Interviewer: The target is a zinc-ribbon domain-containing protein from Sphingomonadaceae.

Target sequence: MSWSVRFKDLSDFGRYDANLMAFCWCGHKGVLDAHKVGRWFYCFRWNTTFEMLGMHLRCSRCGNHPKRWGPTPFPPDRPEWMASEQNWARLVRRLRG

Starting binder: DDEEERAERAYRELARAYEAGGAPAAERLLAPVLDADEGFFNLLYFFMRARRAEHPELFEVMRRFVRERRAQ

This is the structural model for those sequences.
């Protein structure tokens, strides 16, 4: 079973307890909390199809979209995601109203 | 599809190692895979997770390997 076949949509990450790993052209990689990414995509009405996930991600070091991305069993990276916690509160408020 | 075939080959190799030398033998094969291509390692993890009923002990080797790397 190919990777893309099993992970067709962002919602599949929760089903397999997977986080989102992204690899940048600059060599940087990052692991994002898939639940929080899902909340962002939902808030902004972004396409959650697996193939489209990278279009809305940016490397924290160089600003480019990632070269590739996929599921990972490893835990999310700490600070960039945590620094967005304040923005998460705003996103939740938008979802409700 | 090439990555799925690669995952199948890696899985068979891990299973053979397990049958020959148990958990330590299979574990020794995992570190080079992770170091060489983390994206492929992740694919292999979920490939094995989906098939864990076929070889629960081998998947447990993979789970422990990941857990130990997370504890850094």
């Amino acid at each position: 079973m190919s990777w893309s076949v099993r992970f067709k949509d962002l919602s599949d990450f929760g089903r397999y307890d997977a986080n989102l790993m992204a690899f940048c052209w600059c060599g940087h990689k990052g692991v994002l909390d898939a639940h929080k990414v899902g909340r962002w995509f939902y808030c902004f009405r972004w396409n959650t199809t697996f193939e489209m996930l990278g279009m809305h991600l940016r490397c924290s070091r160089c600003g480019n979209h990632p070269k590739r991305w996929g599921p990972t069993p490893f835990p999310p990276d700490r600070p960039e995601w945590m620094a967005s916690e304040q923005n998460w509160a705003r996103l939740v408020r938008r979802l409700r109203g | 599809d090439d990555e799925e075939e690669r995952a199948e080959r890696a899985y068979r190799e891990l299973a053979r190692a397990y049958e020959a030398g148990g958990a330590p033998a299979a574990e020794r094969l995992l570190a080079p895979v992770l170091d060489a291509d983390e994206g492929f390692f992740n694919l292999l993890y979920f490939f094995m997770r989906a098939r864990r009923a076929e070889h629960p002990e081998l998947f447990e080797v993979m789970r422990r390997f990941v857990r130990e790397r997370r504890a850094q």

Designer: Every structure here, and every gain, loss or tie, is a computational estimate rather than a measurement.

Interviewer: Does changing the binder's F to E at positions 41 and 47 damage binding?

Designer: It does; predicted binding suffers. Position 41 loses its packing against target F74. Binder E47 reaches target W3 and hydrogen-bonds to the backbone of target V5, but the binder shifts, and its L34 also leaves target F74. Uncovering that ring may outweigh the gains.

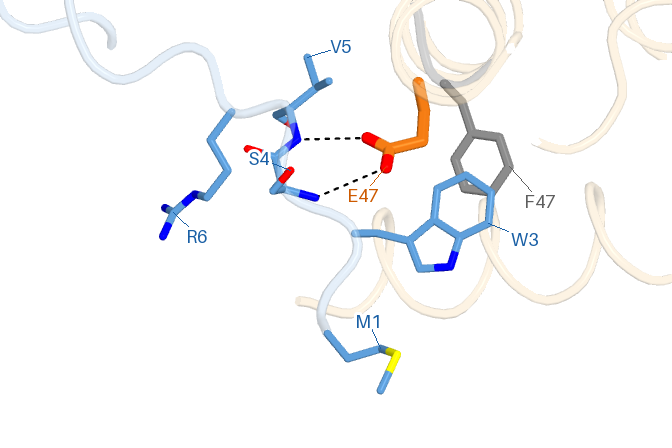
F to E at position 47 near target W3 and V5, with the old side chain gray, the new one orange and target residues blue. The close-ups each come from a single predicted structure, whose polar contacts are dashed; some don't hold up in repeat predictions, and the text doesn't count them.

Interviewer: What would you expect from E to K at position 4 and F to N at 46?

Designer: Much weaker predicted binding, with no reliable placement of the binder. Its F46 normally nestles among target F7, Y16, A18 and P71 through P73. A small, polar asparagine probably suits that largely nonpolar patch poorly, though position 4 may contribute.

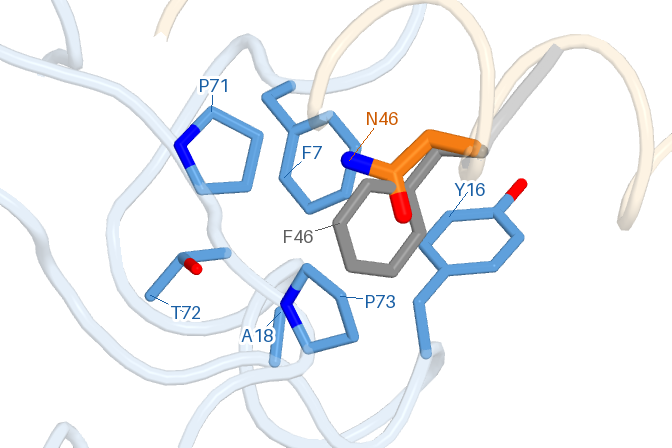
F to N at position 46, overlaid on the earlier pose, near target F7, Y16 and P71.

Interviewer: Take E to R at position 4, L to Q at 43, F to L at 46 and A to E at 50. Is the effect positive, negative or null?

Designer: Negative, as modelled. Binder L46 keeps target F7 and P71 but loses Y16, A18, T72 and P73. A hydrogen bond from binder E50 to target Y16 apparently cannot compensate.

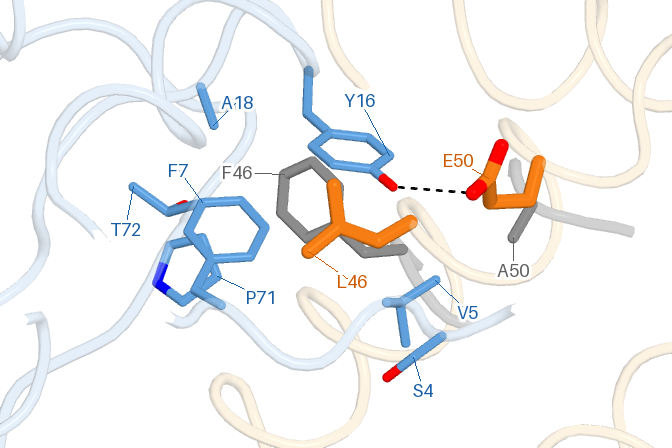
F to L at position 46 and A to E at 50, near target V5, F7 and Y16.

Interviewer: Assess whether binding suffers with E to D at position 4, D to L at 37, Y to S at 45 and F to L at 46.

Designer: It does, severely, in the prediction, and no dependable complex emerges. The substitutions remove an acid paired with target R68 and two rings resting on target P73, but their effects can't be separated.

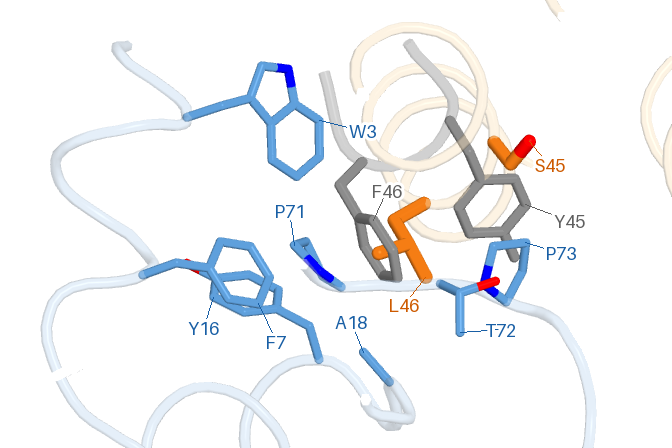
F to L at position 46 and Y to S at 45, near target F7, Y16 and P73.

Interviewer: What should D to E at position 37, F to Q at 47, R to F at 49 and V to Y at 66 do?

Designer: I expect far weaker binding. Position 37 loses its salt bridge to target R68, and 49 leaves target Y16. Binder Q47 bonds to the backbone of target V5, as E47 does, and again the binder moves, its L34 and F41 leaving target F74.

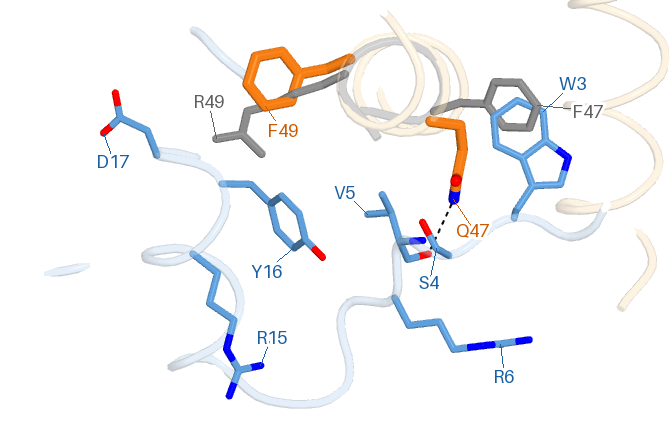
F to Q at position 47 and R to F at 49, near target W3, V5 and Y16.

Interviewer: Are A to I at position 7 and R to A at 70 positive, negative or null for affinity?

Designer: Positive, by prediction, so this design replaces the starting binder as the template for further substitutions. The larger, nonpolar I7 reaches target W3, while binder A70 still touches target P75. Added packing on the tryptophan is the likelier cause.

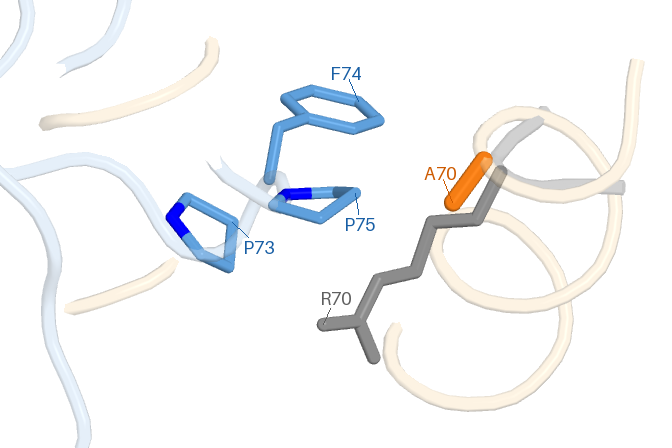
R to A at position 70, near target F74 and P75.

Interviewer: Do L to F at position 34, N to Q at 42, L to M at 43 and Y to R at 45 harm binding?

Designer: They do; computed binding falls sharply, and the binder's placement is uncertain. The template's N42 hydrogen-bonds to target T72, and the longer glutamine might not fit, though any of the four could be responsible.

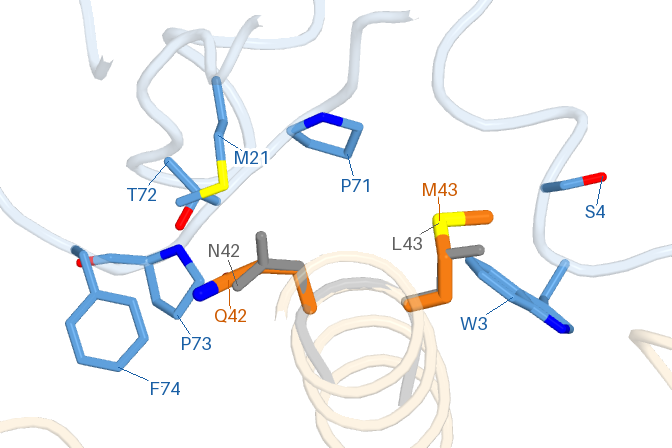
N to Q at position 42 and L to M at 43, overlaid on the earlier pose, near target W3 and T72.

Interviewer: What do you expect of N to A at position 42 and A to M at 70?

Designer: A large drop in predicted binding. Binder A42 still touches target T72, but its methyl group cannot hydrogen-bond. Binder M70 stays on target P75, while neighbouring R69 loses target F74. I suspect the missing hydrogen bond most.

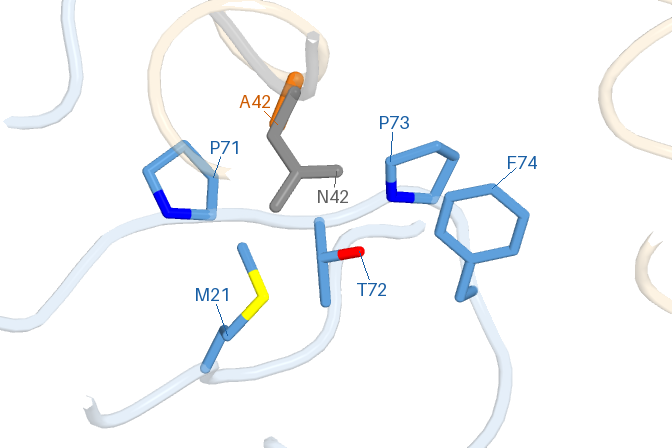
N to A at position 42, near target P71, T72 and P73.

Interviewer: Which way, if any, do D to S at position 1 and F to D at 47 move affinity?

Designer: Neither way, as computed, so the template stays. Position 1 has no lasting contact in either design. Position 47 trades packing on target W3 for a salt bridge with target R6, seemingly an even exchange.

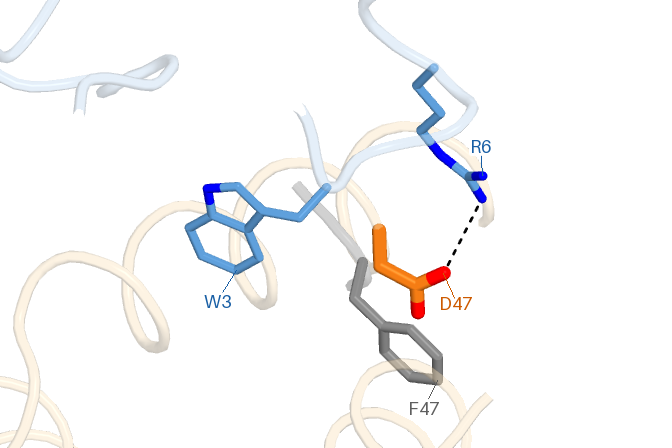
F to D at position 47, near target W3 and R6.

Interviewer: Assess whether R to L at position 49 and A to D at 50 damage binding.

Designer: They don't; predicted binding is stable, and the template is unchanged. Binder L49 keeps target Y16 but cannot pair with target D17, while binder D50 pairs with target R6. One salt bridge may replace the other.

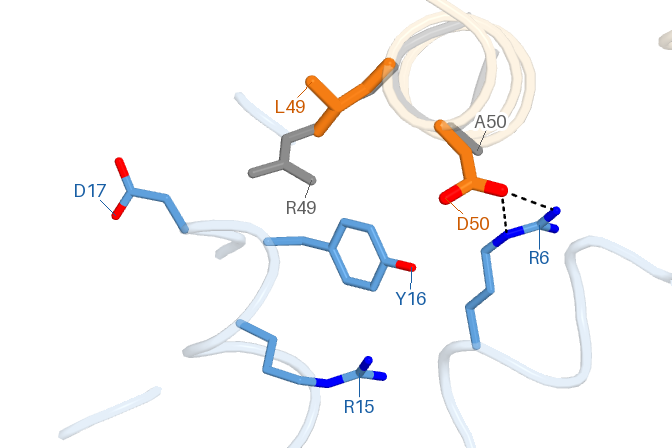
R to L at position 49 and A to D at 50, near target R6, Y16 and D17.

Interviewer: What would I to S at position 7, E to D at 38, Y to H at 45 and F to I at 46 do?

Designer: Weaken binding, the prediction says. Binder S7 loses target W3, and the shorter D38 no longer reaches target M21 or K29. Binder H45 keeps target P73, but I46 gives up target A18, T72 and P73. These smaller side chains seem to fall short.

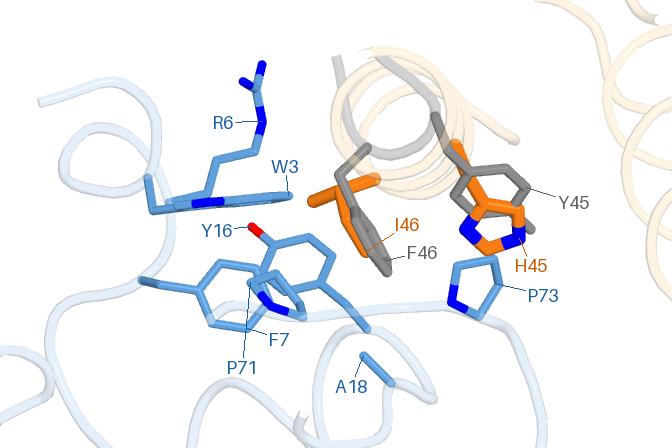
F to I at position 46 and Y to H at 45, near target F7, Y16 and P73.

Interviewer: Is the effect of F to E at position 46 with R to F at 49 positive, negative or null?

Designer: Strongly negative, as modelled. Binder E46 retains only target F7 and P71, and placing a charge against them is probably costly. Binder F49 keeps target Y16 but forfeits the salt bridge to target D17.

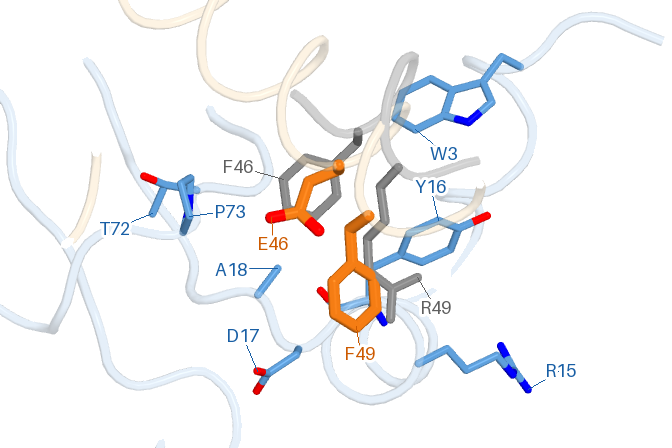
F to E at position 46 and R to F at 49, near target Y16, D17 and A18.

Interviewer: Is binding hurt by E to I at position 38, Y to I at 45, F to M at 47 and V to F at 66?

Designer: It is, greatly, by prediction. No trustworthy arrangement emerges, so contacts can't explain the loss. In the template, Y45 and V66 both lean on target P73, and reshaping both might spoil that fit.

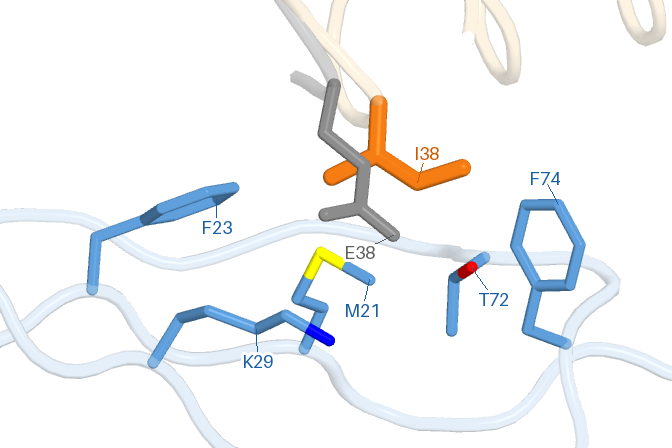
E to I at position 38, overlaid on the earlier pose, near target M21, F23 and K29.

Interviewer: What do you expect from L to H at position 34, E to I at 38, G to E at 39 and R to L at 69?

Designer: Stronger predicted binding, and this becomes the template. Binder I38 gives up the salt bridge to target K29 but packs against target M21, F23 and F74. Binder E39 lies against target F23 and pairs with target R68, while positions 34 and 69 keep target F74. A hydrophobe beside an acid plausibly suits this greasy patch with its basic edge. Still, I38 also appears in the previous design, so it is no guarantee.

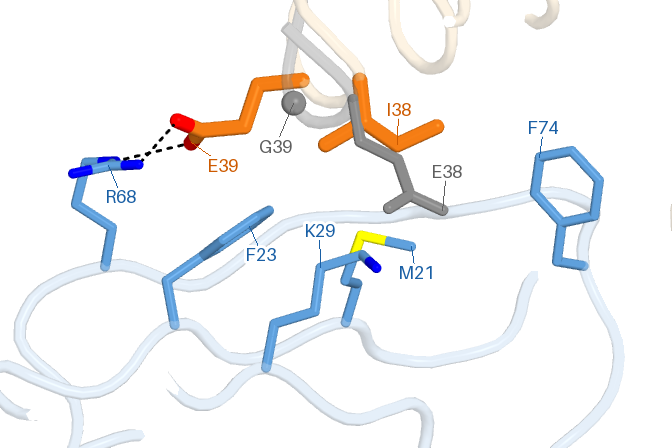
E to I at position 38 and G to E at 39, near target M21, F23 and R68.

Interviewer: Are E to G at position 4 and L to A at 14 positive, negative or null?

Designer: About null, as computed, and neither is kept. Binder G4 loses target S2 and W3, suggesting those contacts contribute little. Position 14 makes no consistent target contact either way.

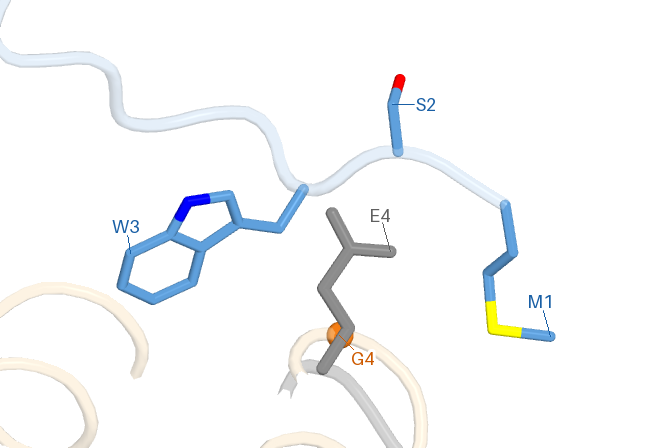
E to G at position 4, near target S2 and W3.

Interviewer: Do F to W at position 41 and V to I at 66 damage binding?

Designer: They do; modelled binding suffers badly. Binder I66 keeps target P73 and F74, but binder W41 and H34 both come away from F74. The bulkier tryptophan probably cannot sit where phenylalanine does.

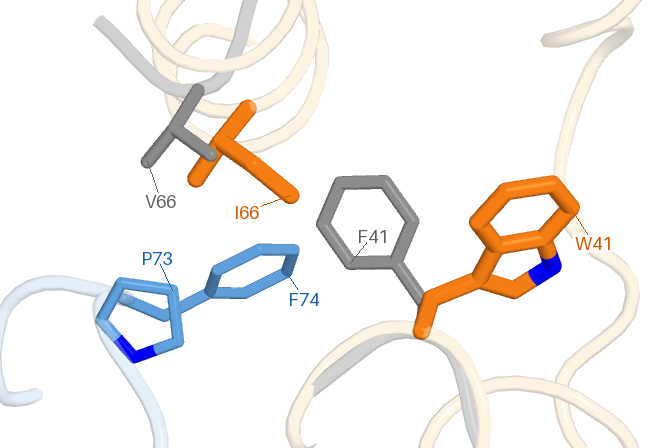
V to I at position 66 and F to W at 41, near target P73 and F74.

Interviewer: What would you expect from E to L at position 3, E to G at 4, L to P at 43 and F to A at 47?

Designer: Stronger computed binding, making this the template. Positions 4, 43 and 47 loosen or lose their hold on target W3, but binder E8 now packs against it and hydrogen-bonds to it. Binder L3 and I7 gain target S4. Proline often strains a helix, yet here the smaller side chains may let the target's N-terminal loop settle against the binder's first helix. No single substitution can take the credit.

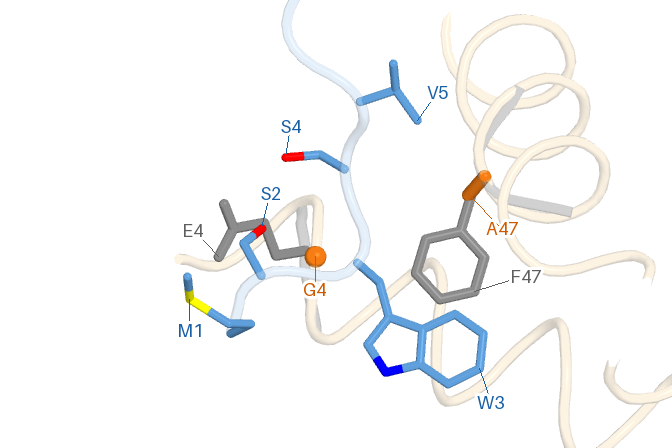
E to G at position 4 and F to A at 47, near target S2, W3, S4 and V5.

Interviewer: Which design is best overall?

Designer: That one, with predicted binding far better than the start's. It carries I7 and A70, then H34, I38, E39 and L69, then L3, G4, P43 and A47.

Final sequence: DDLGERIERAYRELARAYEAGGAPAAERLLAPVHDADIEFFNPLYFAMRARRAEHPELFEVMRRFVRELAAQ

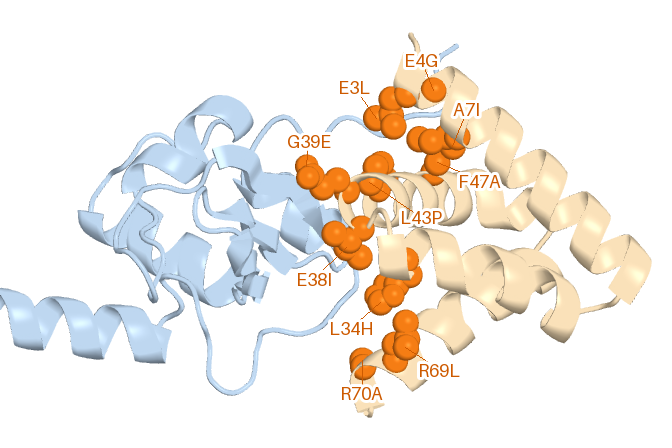
The whole final complex, with the target pale blue, the binder pale orange and side chains that differ from the start as orange spheres.

Interviewer: What does this target want from a binder?

Designer: The predictions favor phenylalanine at position 46, spanning target F7, Y16 and P71 through P73, and asparagine at 42, hydrogen-bonding to target T72. They favor covering target P73 and F74 with binder F41, Y45 and V66. Gains come with a hydrophobe at 38 against target M21 and F23, an acid at 39 facing target R68, and nonpolar residues at 3 and 7 along target W3 and S4.

The substitutions come in groups, so these preferences are inferences. Positions 4 and 47 appear tolerant, whereas every design altering 41, 42, 45 or 46 fares worse. Above all, the predictions argue against shrinking or charging 46, removing the hydrogen bond at 42, and putting an acid or a bulkier ring at 41.